# Nanobody design review: Regulator of sigma D

The target is the bacterial Regulator of sigma D: MLTKLEQTKQALAGKHKAIDDWLDARQALLVEYMRLAGLTPARTKQRCLPKQEELQHFCDRLVDYVSAGHFEIYHHVVTAFEQASGETLELAKRIYPHIRATTEFALEFNDKYSDADEAQLLLLDDDLNELGPVLEDRFKQEDRLVKALHVVEFLSAQQA

The starting nanobody, numbered sequentially along its chain: QVQLQESGGGLVQAGGSLRLSCAASGRGSRFLAMGWYRQAPGKEREFVATIIGTRVTDYADSVKGRFTISRDNAKNTVYLQMNSLKPEDTAVYYCAATNNGRFLEIDYSPENVDYWGQGTQVTVSS

Predicted starting complex, target first:
Amino acid sequence: MLTKLEQTKQALAGKHKAIDDWLDARQALLVEYMRLAGLTPARTKQRCLPKQEELQHFCDRLVDYVSAGHFEIYHHVVTAFEQASGETLELAKRIYPHIRATTEFALEFNDKYSDADEAQLLLLDDDLNELGPVLEDRFKQEDRLVKALHVVEFLSAQQA
Amino acid sequence: QVQLQESGGGLVQAGGSLRLSCAASGRGSRFLAMGWYRQAPGKEREFVATIIGTRVTDYADSVKGRFTISRDNAKNTVYLQMNSLKPEDTAVYYCAATNNGRFLEIDYSPENVDYWGQGTQVTVSS
């Protein structure tokens, strides 16, 4: 019976599944962002503001994505880094303020657009143009943390 | 004007179940987070459960495994399914709603709530 190896693989698969689901949610969020911003060829044929339901759905995905990071992913990263090395923990300390700033930006966007009136919809294109770079920077920072996590987990599994 | 309409409270025997509902309505009523707090006589209002966005949930330790919070986005309504109720769960239950990002930092202090319902009584007899 390979109980220890099986238990280790199940724990890693569970963490990897959560990260994979989270990155799938990121891709879905980006698809919706591009649709709202008029960057998908199939969606640019008609000249109209988005339906309120489409904007609300985007805002829900945005909030769910940033919330999942805080509750489901970053806790695991910090725990792993505290047990590994001071260098990885210092990386997290440098990155988290940037992630928090982008979270605040995303929450402000949600507050404005989750139940927007017509006046607010006239501002949408400008705010989407600001949101895109903010999300891109966030994803870059998150990718640095995930990469470091994979290295830490790989080294820990070899020592076990 | 934002309104939170609670329902589903009542009297139930220990071990029983109740389901609370809270419908949010009015301009600006799609909140970052909604949740439930409770207040027993002579005690401070305490956190019970929250749902952040559409699916991220968190619970007070005393109710984990017994209570389930959920949201119906189409109805803008939050539910609290309360199972295996104990006399200690007897309290007035308040619906709460907020746009305060402190909820993402797991700070559910009542001061971080933007709107409260009027409360619904839950009484669990032994």

All structures and binding effects described here are computed predictions, and none is an experimental measurement.

## Polar contacts and the base of CDR3

Trial 1 makes the substitution R30Y in CDR1, and the variant is predicted to bind worse than the starting design, which remains the template. The binder's R30 forms a salt bridge with target D60 and lies against target Q56 and S114. The tyrosine variant cannot be placed reliably on the target, so its contacts are unknown. A likely cause of the decline is that a neutral ring cannot replace the charge pairing with the aspartate.

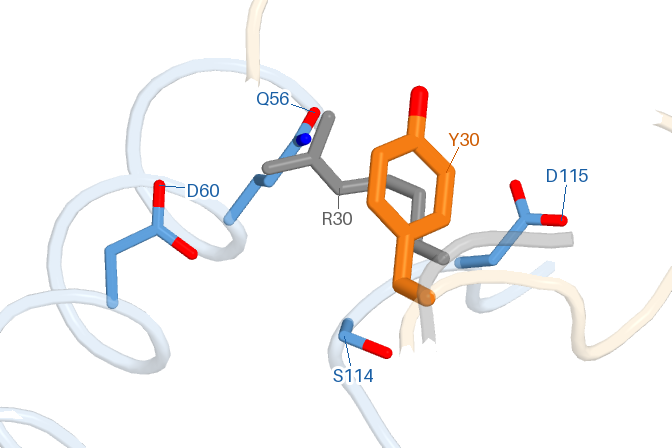
R30Y is shown with the old side chain in gray, the new one in orange, and target Q56, D60, S114 and D115 in blue. The close-ups each come from a single predicted structure, whose polar contacts are dashed; the text goes by what most predictions agree on, which may be fewer bonds.

Trial 2, R55E in CDR2, scores far below the template and is dropped. The binder's R55 makes a salt bridge with target E72, and with glutamate in its place no dependable binding arrangement emerges. The substitution both removes a favorable pairing and brings a negative charge toward an acidic surface, so repulsion is a plausible reason for the large loss.

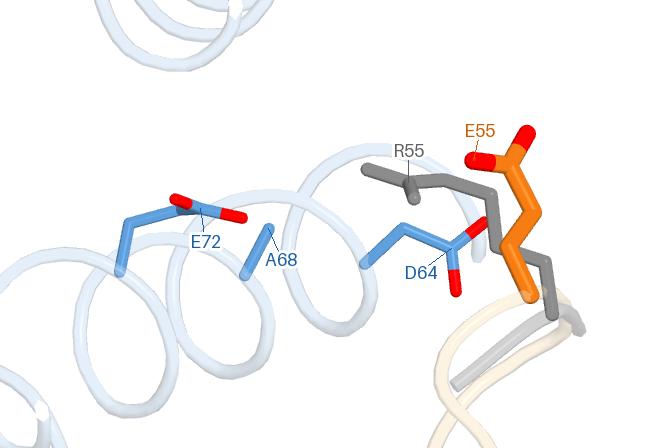
R55E is shown with target D64, A68 and E72.

Trial 3 introduces T98V at the base of CDR3, and the predicted effect is negative. Neither residue keeps a steady contact with the target, so the contacts do not explain the result. Valine has nearly the shape of threonine but lacks its hydroxyl, which may help support the loop from within the nanobody. T98 stays.

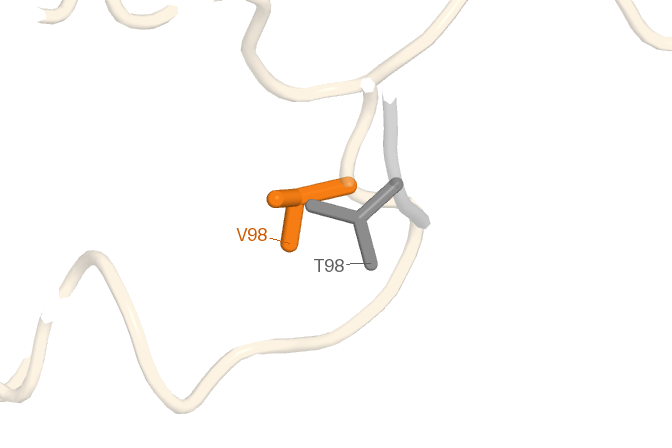
T98V is shown with no target residue close enough to be drawn.

In trial 4, the CDR2 substitution T54R scores below the template. The binder's T54 rests against target D60 and D64 and hydrogen-bonds to D64 through both backbone and side chain. Arginine keeps the packing and the backbone bond, and exchanges the side-chain hydrogen bond for a salt bridge with D64. Complementary charge is evidently not enough here, perhaps because a long, flexible side chain is costly to hold where a short one already fits. Threonine is retained.

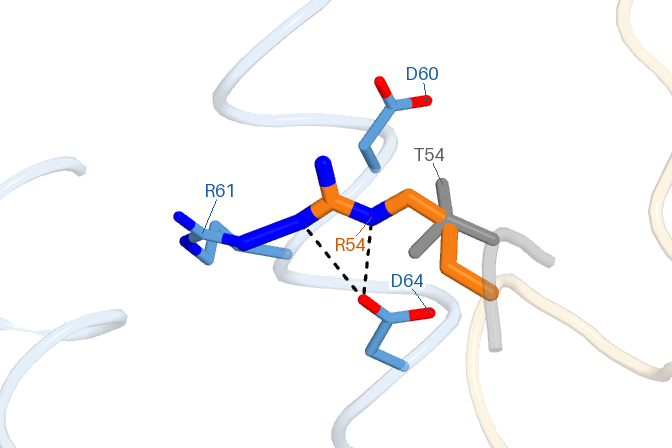
T54R is shown with target D60, R61 and D64.

## The helical face from target D60 to E72

Trial 5 tests V56L in CDR2, and the variant is predicted to bind better. Valine and leucine both sit against target S67 and F71, so the gain comes without an evident change of partners. Leucine reaches one carbon farther and probably covers the exposed phenylalanine ring more fully. V56L is carried into the template.

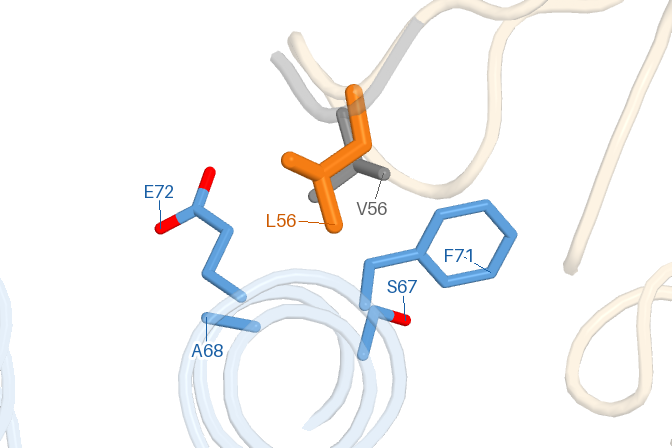
V56L is shown with target S67, A68, F71 and E72.

Trial 6, I106V in CDR3, scores about level with the template. The binder's I106 contacts target F71, and valine preserves that contact despite being a carbon smaller. This position seems to need no more nonpolar surface than valine provides. With no advantage to the change, I106 stays.

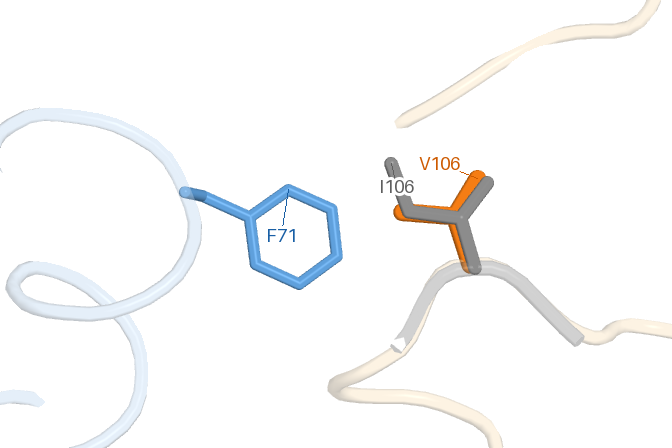
I106V is shown with target F71.

Trial 7 places T54H in CDR2, with a negative predicted effect. Like threonine, histidine lies against target D60 and D64 and makes backbone and side-chain hydrogen bonds to D64. Elsewhere, the binder's R30 even gains a backbone hydrogen bond to target N110, so the contacts do not account for the decline. Together with T54R, the result suggests that larger side chains fit this spot less comfortably than threonine, which is kept.

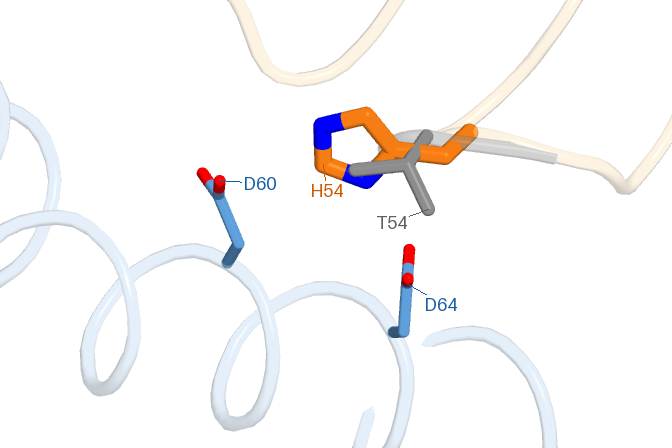
T54H is shown with target D60 and D64.

## CDR1 and the nonpolar contacts

Trial 8 makes the substitution S29P in CDR1 and scores above the template. Serine has no lasting contact with the target, whereas proline settles against target D111. The neighboring binder residue R30 gains packing against target D60 and a backbone hydrogen bond to target N110, and farther away the binder's D58 comes into contact with target F71.

Proline restricts the backbone, so it may hold CDR1 in a shape that presents R30 well, in addition to supplying a contact of its own. The template now carries S29P and V56L.

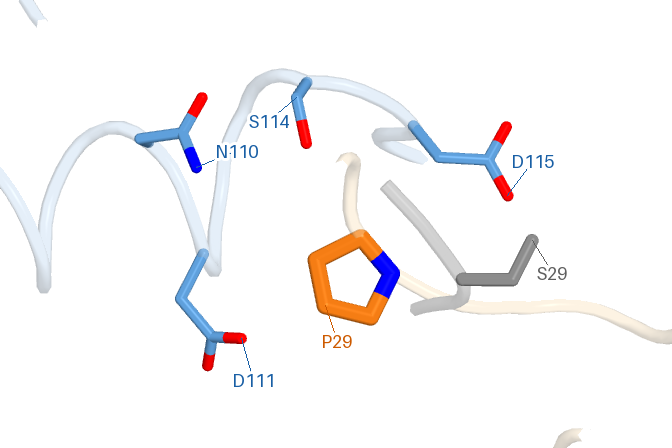
S29P is shown with target N110, D111, S114 and D115.

Trial 9, L56V, restores the starting residue in CDR2, and the variant is predicted to bind far worse. In the current template, the binder's L56 touches target S67, F71 and E72. Valine reaches only F71, and the contact between binder D58 and target F71 also disappears. This agrees with trial 5 and supports the inference that the position benefits from the longer reach of leucine, which remains in place.

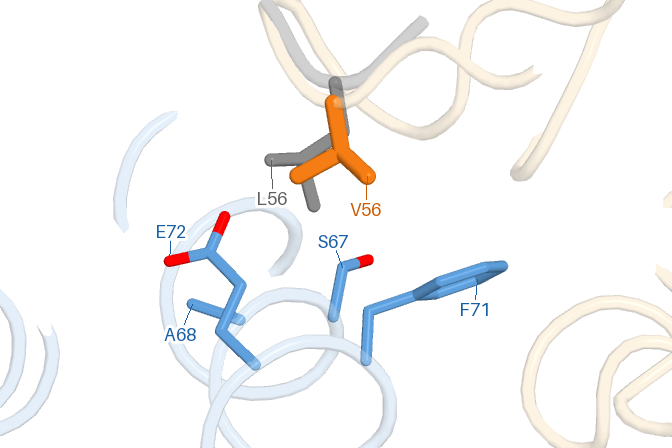
L56V is shown with target S67, A68, F71 and E72.

For trial 10, L104T in CDR3, the predicted effect is negative. The binder's L104 lies across target S67 and H70, about a helical turn apart, while threonine keeps only the H70 contact. A shorter, more polar side chain that branches next to the backbone probably fills this space less well. The template keeps L104.

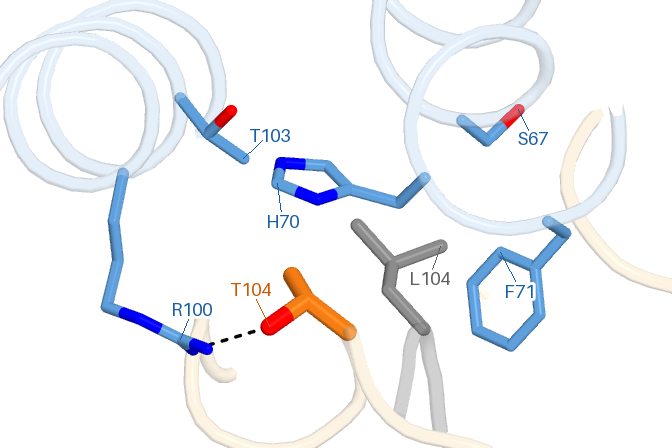
L104T is shown with target S67, H70, F71, R100 and T103.

Trial 11 tries P29Y in CDR1 and scores below the template. Where proline sits against target D111, tyrosine only grazes target D111, S114 and D115. The larger side chain therefore brings no firm packing, and it presumably gives up the backbone restraint of proline as well. P29 is retained, having outscored both a small polar residue and a large aromatic one.

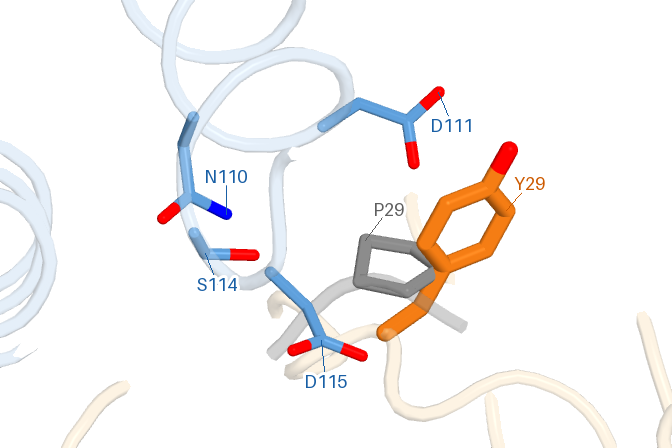
P29Y is shown with target N110, D111, S114 and D115.

Trial 12, L32V in CDR1, leaves predicted binding essentially unchanged. Both side chains make a nonpolar contact with target L107. The variant also gains a salt bridge from binder R27 to target D115 and a contact from binder L104 to target V66, but these bring no net benefit. Position 32 appears to accept either aliphatic residue, and L32 stays.

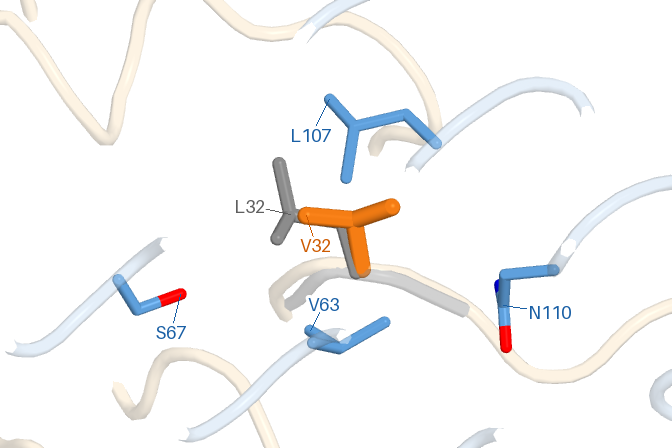
L32V is shown with target V63, S67, L107 and N110.

Trial 13 introduces I52S in CDR2, and the predicted effect is strongly negative. The binder's I52 presses against target F71, as do its L56 and I106. With serine, the modelled complex is too uncertain for contacts to be assigned. A small hydroxyl side chain probably leaves a gap in the hydrophobic cluster around F71, and the size of the loss suggests that this cluster anchors the nanobody. I52 is kept.

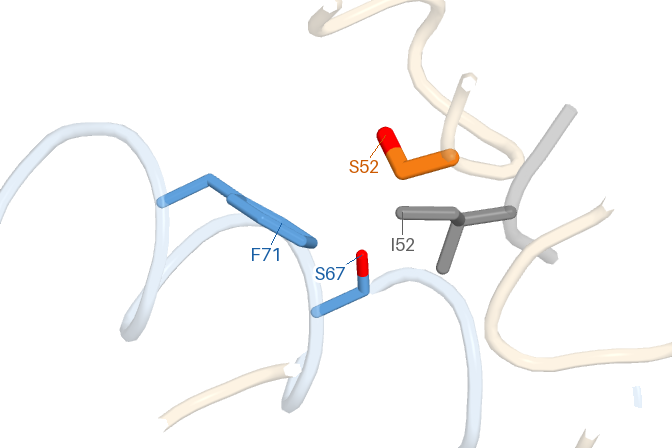
I52S is shown with target S67 and F71.

## CDR3 and the helices bearing target H70 and L107

In trial 14, G101Y in CDR3 scores about the same as the template. The binder's G101 only brushes target L107, while tyrosine lies along target R100, T103 and E104. There is evidently room for a large side chain, but filling it brings no predicted gain. The added packing may be offset by the cost of covering charged groups without pairing them. The substitution is not carried forward.

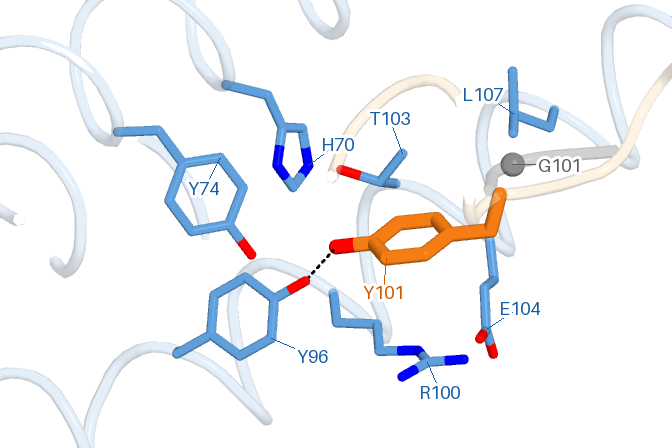
G101Y is shown with nearby target residues including R100, T103, E104 and L107.

Trial 15 makes the substitution L104I in CDR3, and the variant is predicted to bind far worse. Isoleucine keeps the contacts of leucine with target S67 and H70 and also reaches target L107. Over in CDR1, however, the binder's R30 loses its packing against target D60 and its backbone hydrogen bond to target N110.

Isoleucine is the same size as leucine but, like the threonine of trial 10, branches at the beta carbon. That shape may alter how CDR3 sits and shift the nanobody enough to disturb CDR1. L104 stays in the template.

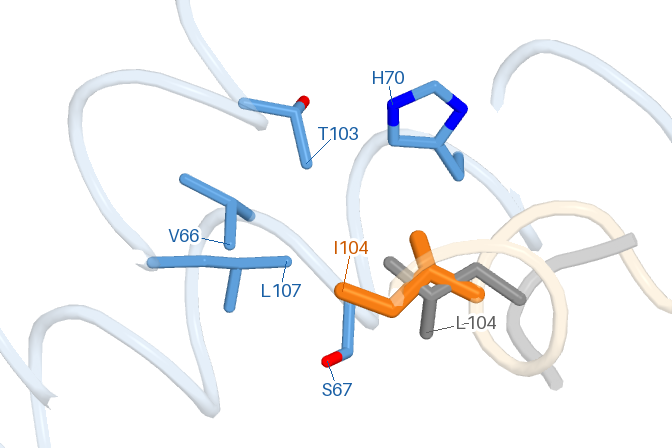
L104I is shown with target V66, S67, H70, T103 and L107.

Trial 16 tests G101R in CDR3, and the predicted effect is positive. In place of the glancing contact of glycine, arginine lies against target L107 and forms salt bridges with target E104 and D111. These residues occupy successive turns of one helix, presenting a nonpolar patch between acids that suits a long aliphatic stem with a positive tip. Since tyrosine made no difference here, charge pairing is a likelier source of the gain than bulk.

Elsewhere, binder R27 gains a salt bridge with target D115, and binder E105 comes to rest against target Y74. The contacts of binder L56 with target S67 and of binder D58 with target F71 are lost, so neither seems indispensable. G101R joins the template.

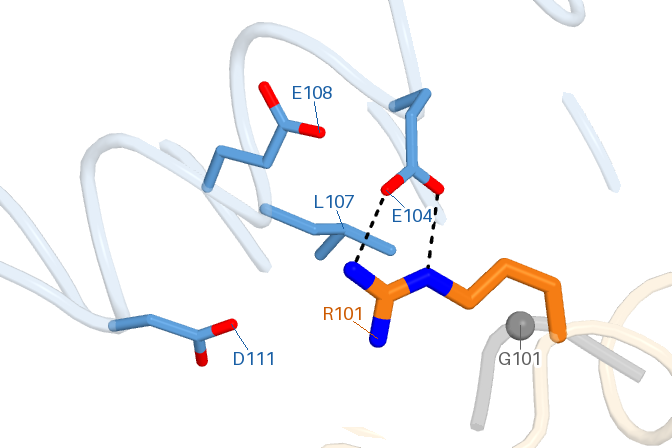
G101R is shown with target E104, L107, E108 and D111.

Trial 17 applies I106V to this template, and the predicted effect is neutral. Isoleucine and valine both contact target F71 and Y74. The binder's R30 loses its backbone hydrogen bond to target N110, with no evident overall cost, so that bond alone is unlikely to explain trial 15. As in trial 6, the smaller residue is tolerated but not adopted.

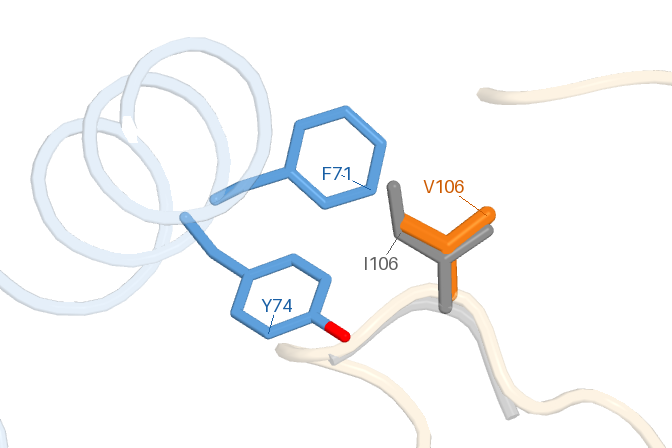
I106V is shown with target F71 and Y74.

## The interface as a whole

The best design of the series is the template from trial 16, which carries S29P, V56L and G101R. It is predicted to bind far better than the starting design, and its interface is modelled with confidence.

Its sequence is: QVQLQESGGGLVQAGGSLRLSCAASGRGPRFLAMGWYRQAPGKEREFVATIIGTRLTDYADSVKGRFTISRDNAKNTVYLQMNSLKPEDTAVYYCAATNNRRFLEIDYSPENVDYWGQGTQVTVSS

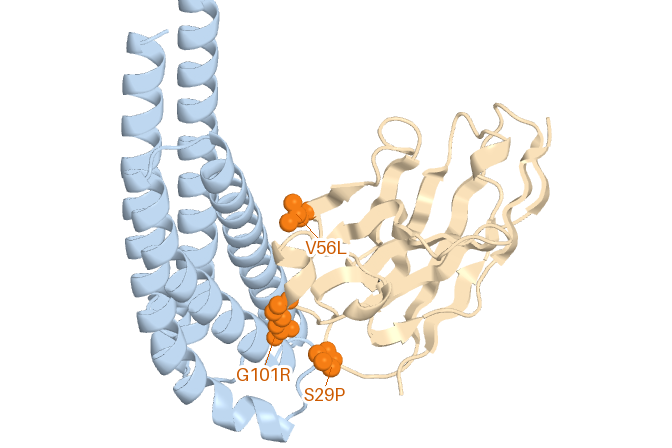
The whole final complex is shown with the target in pale blue, the binder in pale orange, and the side chains that differ from the start as orange spheres.

The predictions favor a binder that surrounds target F71 with aliphatic side chains: isoleucine at 52, leucine rather than valine at 56, and either isoleucine or valine at 106. Binder position 104 prefers leucine against target S67 and H70, whereas position 32 accepts leucine or valine against target L107.

Around these nonpolar contacts, the predictions favor arginines that can reach the target's acids. In the final model, binder R30 pairs with target D60, and binder R101 with target E104 and D111. Binder R55 is also worth keeping, although its starting salt bridge with target E72 is not among the final contacts. Binder R27 and G28 engage target D115, and binder E105 engages target Y74, Y96 and R100, but no trial tests these positions. Compact residues are preferred at binder positions 29 and 54, with proline against target D111 and threonine hydrogen-bonded to target D64.

The predictions argue against serine at binder position 52, an acid at 55, tyrosine at 29 or 30, bulky residues at 54, valine at 98 and beta-branched residues at 104. They also give little reason to pursue extra contacts for their own sake, since several variants add contacts and score no better, or worse, than the template.